Designing a small binder for an Hpt domain

A methionine lies at the middle of this site, on a helix of the target, with leucines to one side and a glutamine to the other. The target is an Hpt domain-containing protein from Phyllobacteriaceae, and the starting design is a helical minibinder of 66 residues. Both the complexes and the binding outcomes described here are computed, not measured.

Target sequence: MTQMNDSRTDLIDGRHLDRQTMGDPRLAAELLGMFVVQLDAALRELADAGPQRRIAIAHALKGTARSLGIPAVADCAVALESPLADRTIVDRLSRITALLREEVGRRESHPG

Starting binder: PEEPREAMRQILEELKEAIADPDADEDEFLARLRKKYPKELSGPAYDFLMGFVKVNFELYQILRSQ

This is the structural model for those sequences.
Amino acid sequence: MTQMNDSRTDLIDGRHLDRQTMGDPRLAAELLGMFVVQLDAALRELADAGPQRRIAIAHALKGTARSLGIPAVADCAVALESPLADRTIVDRLSRITALLREEVGRRESHPG
Amino acid sequence: PEEPREAMRQILEELKEAIADPDADEDEFLARLRKKYPKELSGPAYDFLMGFVKVNFELYQILRSQ
């Protein structure tokens, strides 16, 4: 199971996130949870945003994704900054957000 | 070596309150954090958190400007 974690950890760079959170799993879950809330709000705006607003939102998401170690979101954000951006990028971002939400739920299920 | 994790949690709680406040100013918030957590925010371990705070304020400003 340890070697197969690569497919799940491709979404989140776990070593990076652990370093940033000093190994605190509750802090990691809180940061990821805050990001999921931001992604949900951004996705609503992206459905109806003009290019200038799309690019501004994408730039901010890219910064947070890189700081948390979530390269799939950072890649989507880079693509959203392009004039070639299309709906498949927004759909992928929506799928990634759902996966992150599940991961936050798993991290929050531990005794207090 | 006590609990820098607790300082991060407190800073995140303050961030949540600040972004919910429509009158909050980013520069004033950052100045208040530096006053309240001078030891914690002077170390490189918190560079990530300061970047996270700044980007969160920027994103909320964009989302609110519609």

The binder faces the target with its first and third helices. Each step makes swaps in the current lead, the best binder so far, and is judged against it.

Step 1 makes Lys16Ile and Leu59Met. In the binder's first helix, Lys16 pairs with target Glu30 and touches Met34; in the third, Leu59 meets target Gln38 and Ala60. Introduced together, the swaps severely impair predicted binding. No reliable complex emerges, so there are no new contacts to read, though isoleucine cannot keep the salt bridge.

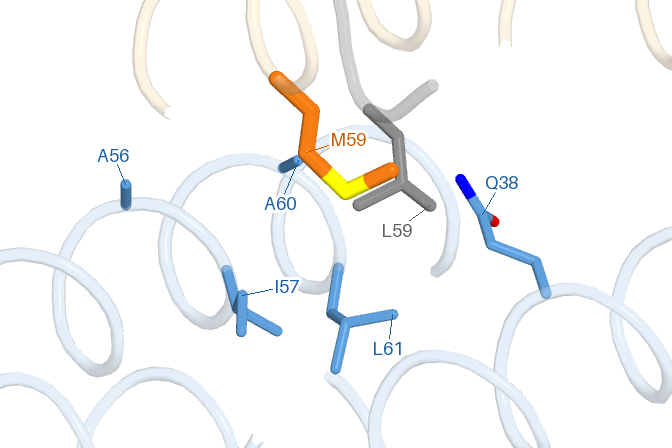
Leu59Met near target Gln38, Ile57 and Ala60, with the old side chain gray, the new one orange and target residues blue. The close-ups each come from a single predicted structure, whose polar contacts are dashed; the text counts only contacts that most of the models share.

Step 2 makes Phe48Leu and Gln66Ser. Phe48, in the third helix, rests on target Gln20, Leu31, Ser67 and Leu68, while terminal Gln66 grazes Glu45 and Arg53. The predicted direction for binding is downward. Leucine misses target Ser67, serine stays peripheral, and binder Ile62 loses its hydrogen bond to the target's Arg53. Either loss may contribute.

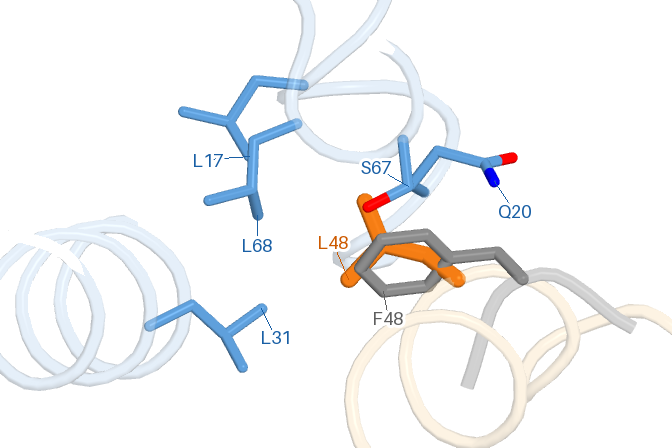
Phe48Leu beside target Gln20, Leu31, Ser67 and Leu68.

Step 3 makes Leu12Met, Leu15Thr and Val55Thr. Leu12 covers target Leu27, Glu30 and Leu31, Leu15 touches Met34, and Val55 touches Ala60. Prediction places the result below the current lead. Binder Met12 shifts to target Leu31 and Met34, Thr55 adds target Thr64, and Thr15 loses steady contact. Thinner hydrophobic cover along the first helix is a plausible cause.

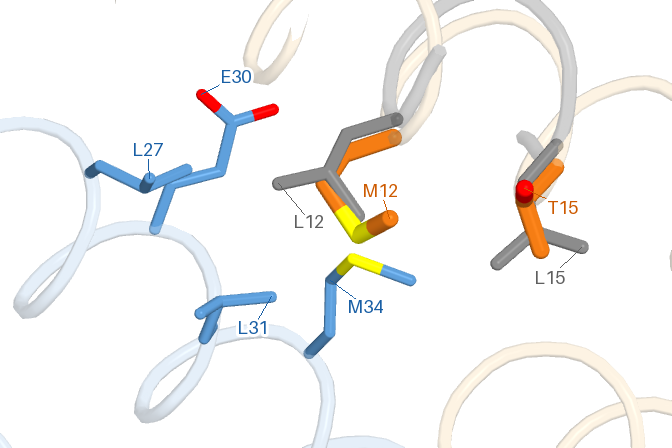
Leu12Met and Leu15Thr with target Leu27, Glu30, Leu31 and Met34.

Step 4 makes Arg9Trp and Leu15Pro. Arg9 forms a salt bridge with target Asp24, close to the like-charged Arg26, and Leu15 lies on Met34. The pair makes for a much worse predicted binder, with no dependable docking arrangement. Tryptophan removes the charge, and proline probably disrupts the first helix.

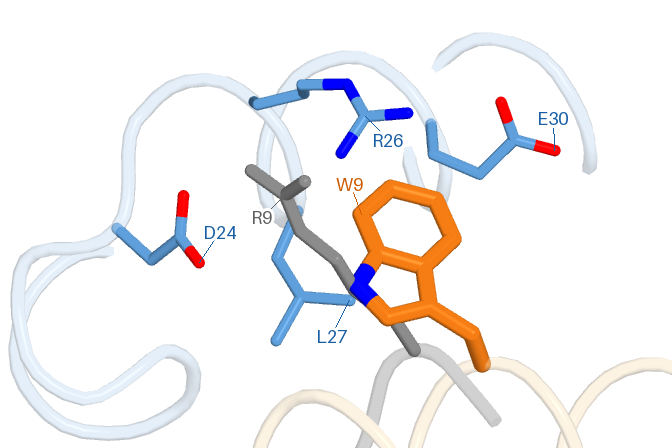
Arg9Trp near target Asp24, Arg26, Leu27 and Glu30.

Step 5 makes Val55Ser and Gln66Asn. Val55 sits against target Ala60, and Gln66 brushes Glu45 and Arg53. With these swaps, recognition is expected to improve, and both carry forward. Ser55 now meets target Thr64, Asn66 hardly engages, and binder Ile62 gains packing on target Arg53 and Ile57. A small, unbranched side chain at 55 may let the helices settle closer.

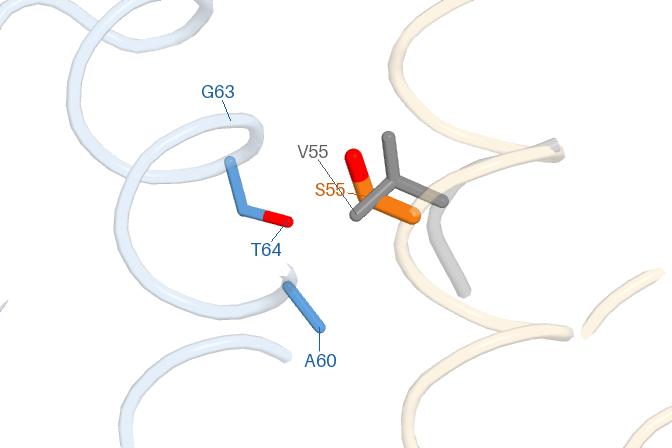
Val55Ser opposite target Ala60, Gly63 and Thr64.

Step 6 makes Ser42Pro and Asn56Tyr. Ser42, in a loop, has no lasting target contact; Asn56, in the third helix, hydrogen bonds to target Gln38. The swaps improve predicted binding and join the lead. Pro42 touches target Met22. Tyr56 lies against target Met34 and Gln38 and hydrogen bonds to the Met34 backbone. A ring tipped with a hydroxyl seems suited to this partly polar surface, although proline may share the credit.

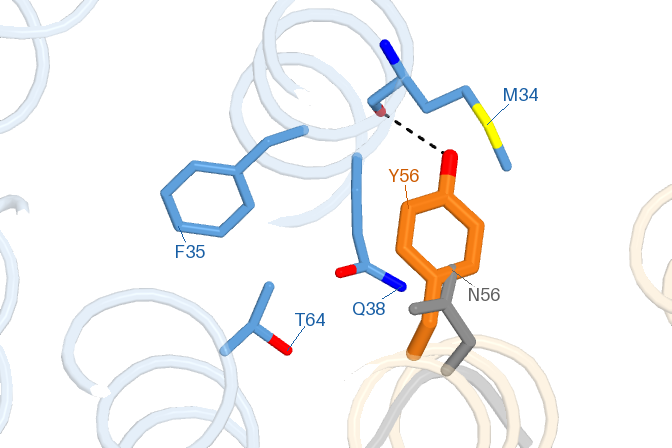
Asn56Tyr among target Met34, Phe35, Gln38 and Thr64.

Step 7 makes Ile62Met and Leu63Glu, late in the third helix. Ile62 touches target Ala56, and Leu63 covers Ala41, Ala42, Glu45 and Ile57; both have backbone hydrogen bonds with target Arg53. Predicted binding moves downward. Met62 keeps the old contacts. Glu63 gains a salt bridge to target Arg44 but leaves Ala42 and Ile57 and sits near the negative Glu45. The new ion pair probably cannot repay the lost packing and the repulsion.

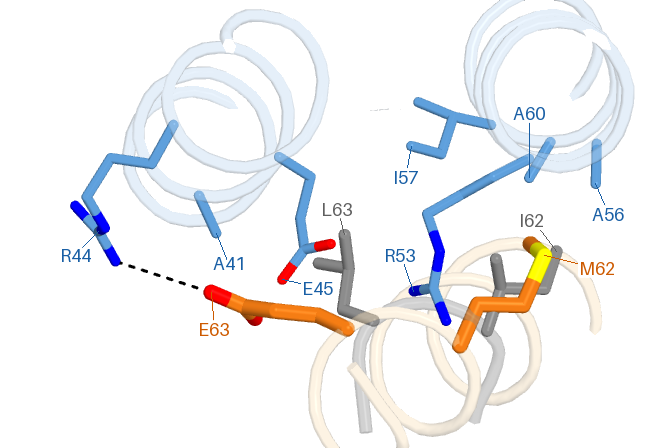
Leu63Glu and Ile62Met with target Ala41, Arg44, Glu45, Arg53 and Ile57.

Step 8 makes Ala45Asp, Phe48Thr and Tyr60Ile. Ala45 skims target Gln20 and Met22, Phe48 spans Gln20, Leu31, Ser67 and Leu68, and Tyr60 skims Gln38. Prediction puts the variant about level with the current lead, which stays. Asp45 and Ile60 remain marginal, and Thr48 loses both target leucines. Binder Met8 picks up target Leu31, perhaps compensating, but the contacts do not fully explain this tolerance.

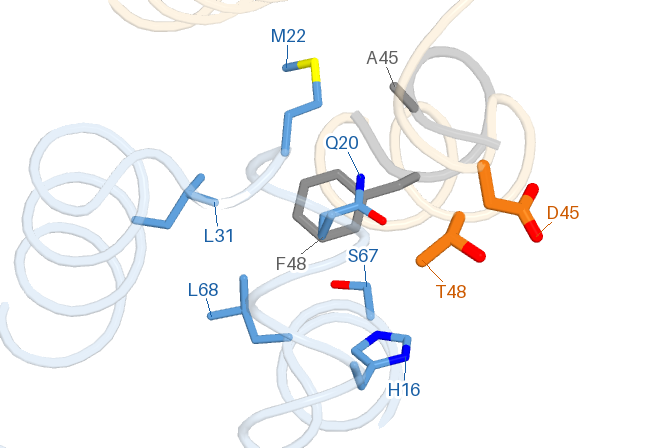
Phe48Thr and Ala45Asp near target Gln20, Met22, Leu31, Ser67 and Leu68.

Step 9 makes Pro4Trp, Leu15Asp and Tyr56Ile. Pro4 touches target Met22, Leu15 touches Met34, and Tyr56 packs and hydrogen bonds at Met34 and Gln38. The trio makes for a far poorer predicted binder. Trp4 still meets target Met22, but Asp15, Ile56 and the unchanged Lys16 all lose Met34, and Lys16 also loses its salt bridge. Uncovering that methionine is a likely cost.

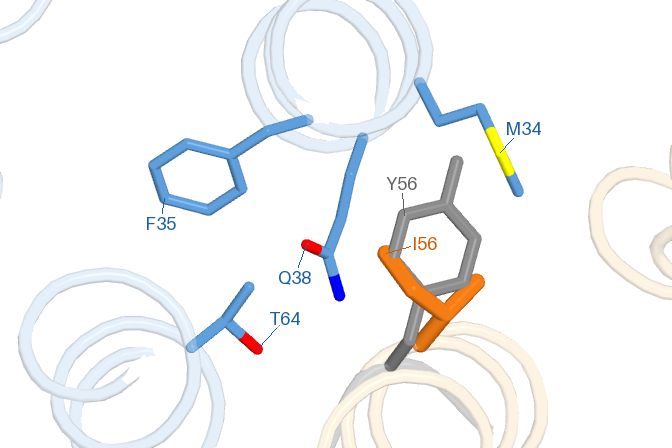
Tyr56Ile with target Met34, Phe35, Gln38 and Thr64.

Step 10 makes Arg9Val and Ile62Gln. Arg9 pairs with target Asp24; Ile62 rests on Ala56 and bonds through the backbone to Arg53. Should both be made, recognition is expected to deteriorate. Val9 has no stable partner, and Gln62 keeps only the backbone bond. The design appears to pay for lost contacts at both ends of the interface.

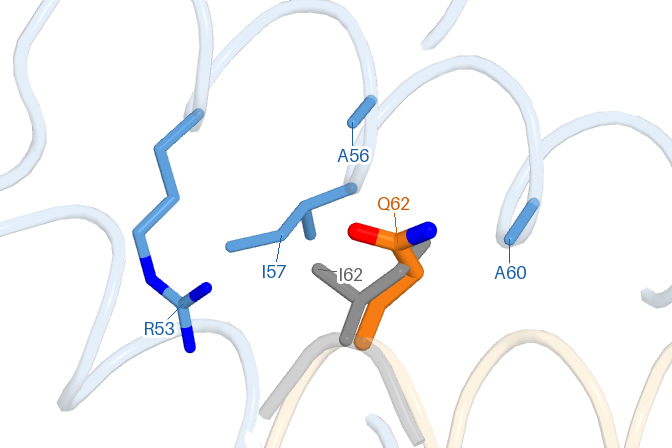
Ile62Gln near target Arg53, Ala56 and Ile57.

Step 11 makes Phe48Trp and Leu59Arg. Phe48 occupies its patch around target Leu31 and Leu68, while Leu59 meets Gln38, Ile57, Ala60 and Leu61. The swaps sharply impair predicted binding. Trp48 loses target Leu68, and Arg59 trades Leu61 for Ala42 without finding a salt bridge. Extra bulk, and an unpaired charge in mostly nonpolar surroundings, are plausible problems.

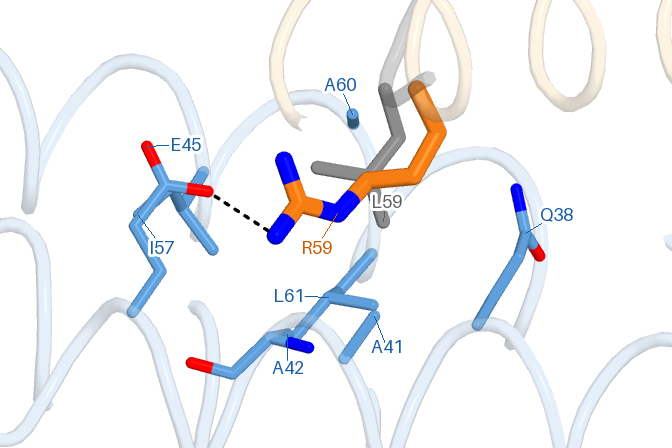
Leu59Arg among target Gln38, Ala42, Ile57, Ala60 and Leu61.

Step 12 makes Lys16Ile and Phe52Trp. Lys16 engages target Glu30 and Met34, and Phe52, midway along the third helix, contacts Leu31, Met34, Thr64 and Leu68. The predicted effect on binding is downward. Ile16 loses the salt bridge and only grazes target Met34, while Trp52 loses Thr64. The missing charge may matter, as may the fit of the larger ring.

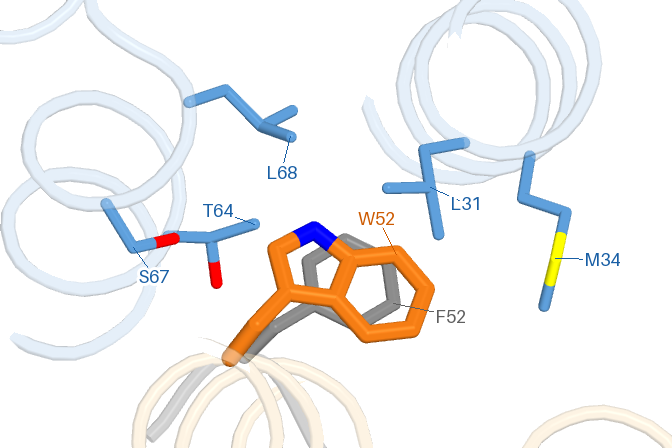
Phe52Trp with target Leu31, Met34, Thr64 and Leu68.

Step 13 makes Arg5Trp, Leu15Phe and Phe48Tyr. Arg5 hydrogen bonds to the backbone of target Met22 and touches Asp24, Leu15 meets Met34, and Phe48 reaches Gln20, Ser67 and both nearby leucines. Prediction ranks the variant beneath the current lead. Trp5 loses the hydrogen bond, Phe15 keeps target Met34, and Tyr48 exchanges the leucines for a bond to the Ser67 backbone. Since threonine also left those leucines without a net cost, the loss at position 5 may contribute.

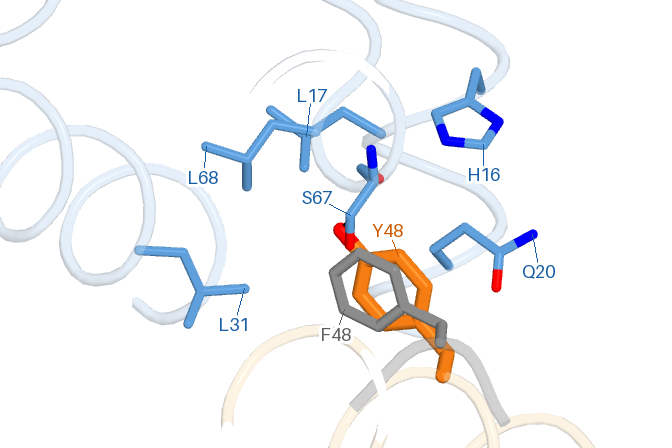
Phe48Tyr near target Gln20, Leu31, Ser67 and Leu68.

Step 14 makes Arg9Lys and Tyr56Arg. Arg9 pairs with target Asp24, and Tyr56 holds Met34 and Gln38. Together the swaps make for a much weaker predicted binder. Lys9 preserves the salt bridge, whereas Arg56 keeps only packing on target Gln38. That points to the lost tyrosine as the likelier cause.

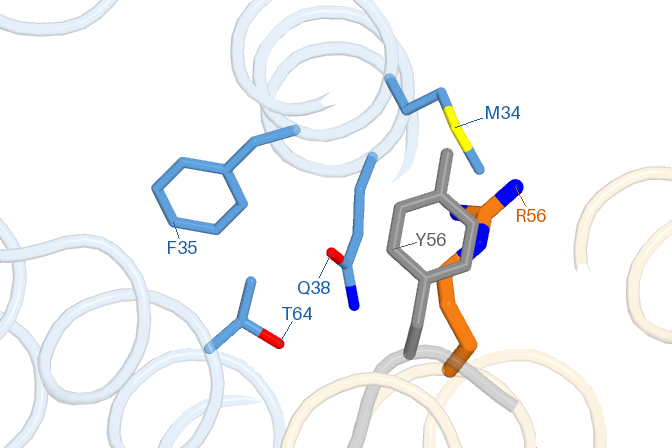
Tyr56Arg beside target Met34, Phe35, Gln38 and Thr64.

Step 15 makes Pro44Glu, Leu59Gly and Tyr60Met, all in the third helix. Pro44 brushes target Gln20, Leu59 contacts Gln38, Ile57, Ala60 and Leu61, and Tyr60 brushes Gln38. With these swaps, recognition is predicted to improve, and all three are kept. Glu44 remains marginal, Gly59 gives up nearly all its packing, and Met60 settles on target Gln38. Relief of crowding at 59 would fit the methionine and arginine results, but no swap is isolated.

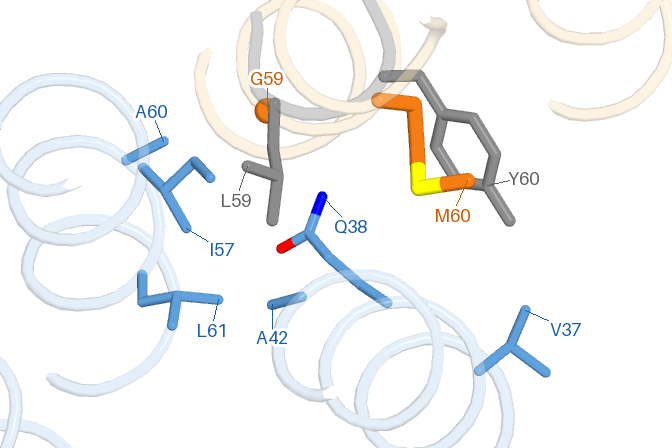
Leu59Gly and Tyr60Met near target Gln38, Ile57, Ala60 and Leu61.

Step 16 makes Phe48Asn and Tyr56Ala. Phe48 now lies on target Gln20, Leu31 and Leu68, and Tyr56 still engages Met34 and Gln38. Introducing both greatly impairs predicted binding. Asn48 hydrogen bonds to target Gln20 but leaves the leucines, and Ala56 scarcely reaches the target. Removing two rings probably strips too much nonpolar contact.

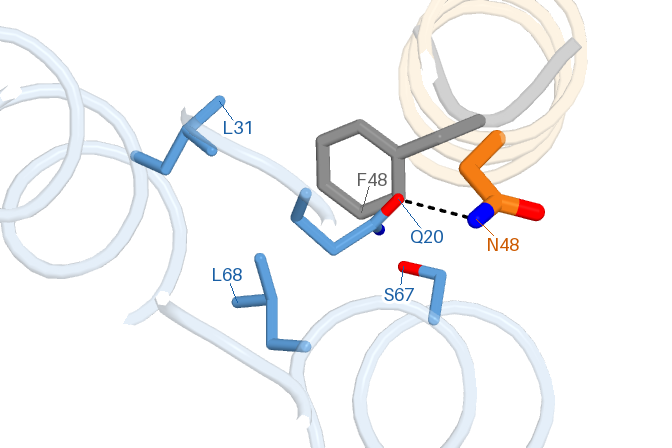
Phe48Asn with target Gln20, Leu31, Ser67 and Leu68.

Step 17 makes Leu12Phe, Phe52His and Ser55Thr. Leu12 touches target Glu30 and Leu31, Phe52 touches Leu31, Thr64 and Leu68, and Ser55 hydrogen bonds to Thr64 and the Ala60 backbone. Predicted binding falls steeply. Phe12 adds target Leu27, His52 trades Thr64 for a bond to Ser67, and Thr55 packs against Gly63 and Thr64 without serine's hydrogen bonds. A polar ring among leucines and a branched residue at a close approach may both hurt.

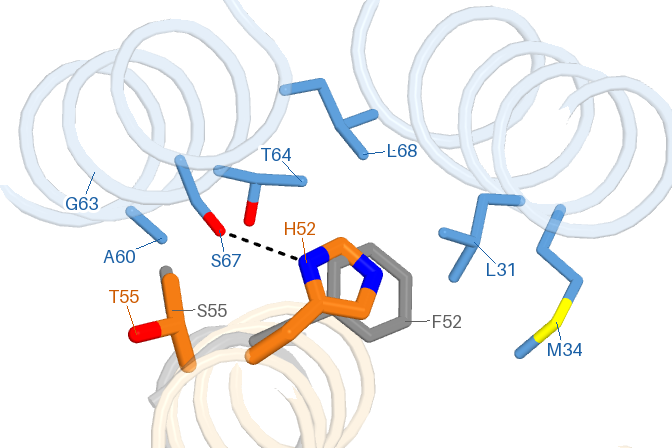
Phe52His and Ser55Thr near target Leu31, Ala60, Thr64, Ser67 and Leu68.

Step 18 makes Pro1Asp and Glu40Lys, in loops, and Gly51Ala, in the third helix. None of the old residues steadily touches the target. Prediction places this variant above the current lead, and it takes over. The new residues make no steady contact either, but binder Leu41 gains target Met22 and binder Phe52 regains target Met34. The benefit is presumably indirect, perhaps because alanine stabilizes a helix better than glycine.

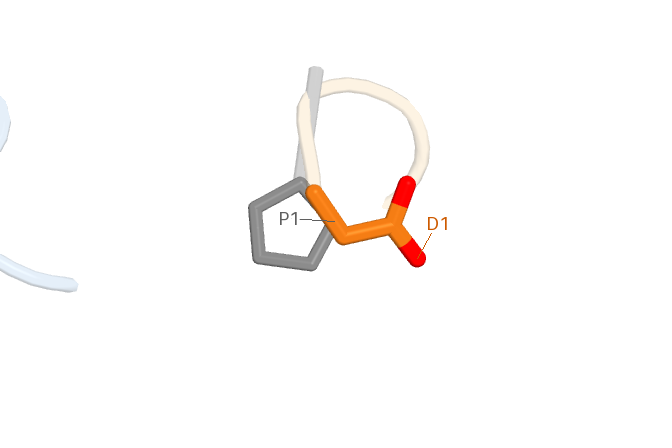
Pro1Asp, with no target residue near enough to be drawn.

Step 19 makes Leu12Asp and Ile62Met. Leu12 rests on target Glu30 and Leu31; Ile62 meets Ala56 and bonds to Arg53. The pair makes for a far worse predicted binder. Met62 keeps its contacts and adds target Ile57, but Asp12 disengages, and binder Arg9 loses its salt bridge. A carboxylate facing a leucine and a glutamate probably unsettles the first helix.

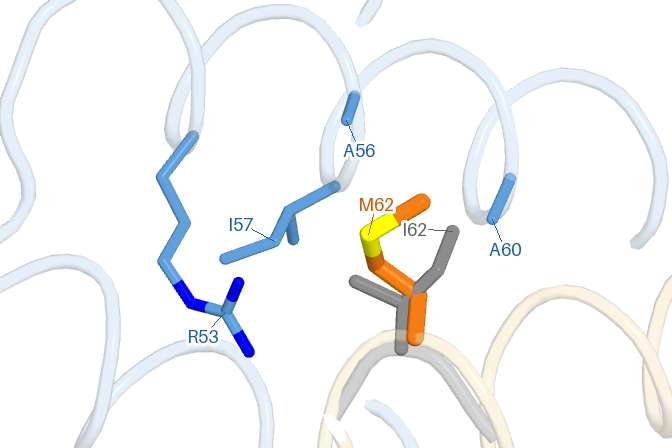
Ile62Met beside target Arg53, Ala56 and Ile57.

The best design comes from step 18 and is predicted to bind far better than the start, with a confidently modelled interface. It carries Pro1Asp, Glu40Lys, Ser42Pro, Pro44Glu, Gly51Ala, Val55Ser, Asn56Tyr, Leu59Gly, Tyr60Met and Gln66Asn.

Final binder: DEEPREAMRQILEELKEAIADPDADEDEFLARLRKKYPKKLPGEAYDFLMAFVKSYFEGMQILRSN

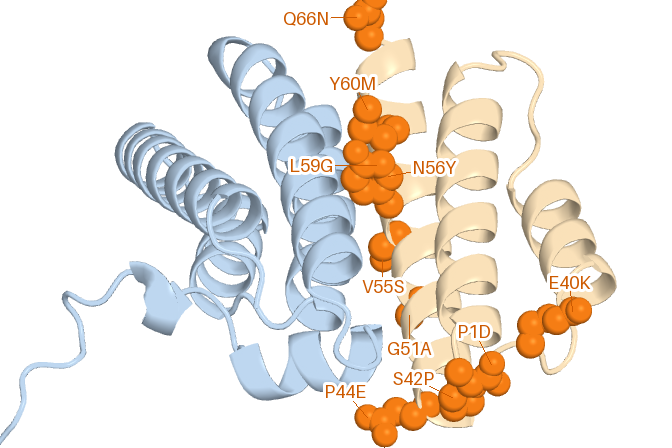
The final complex, with the target pale blue, the binder pale orange and side chains that differ from the start as orange spheres.

The predictions favor a hydrophobic center, with binder Leu12, Leu15, Phe48 and Phe52 covering the target's Leu31, Met34 and Leu68, though threonine at 48 is tolerated in one combination. They favor tyrosine at 56, which both packs on target Met34 and bonds to its backbone, and small residues at 55 and 59, with methionine at 60. Nonpolar Ile62 and Leu63 hold one end, against target Ala56, Ala41 and Ile57, while Pro4, Met8, Leu41 and Pro42 surround target Met22 at the other.

Around the rim, the models favor complementary charges: binder Arg9 with target Asp24, binder Lys16 with target Glu30 and, in the final complex, binder Glu44 with target Arg19. They argue against acids at 12, 15 or 63, proline within the first helix, tryptophan at 48 or 52, threonine at 55, long side chains at 59 and replacing Tyr56. Because every step combines swaps, each of these preferences remains an inference.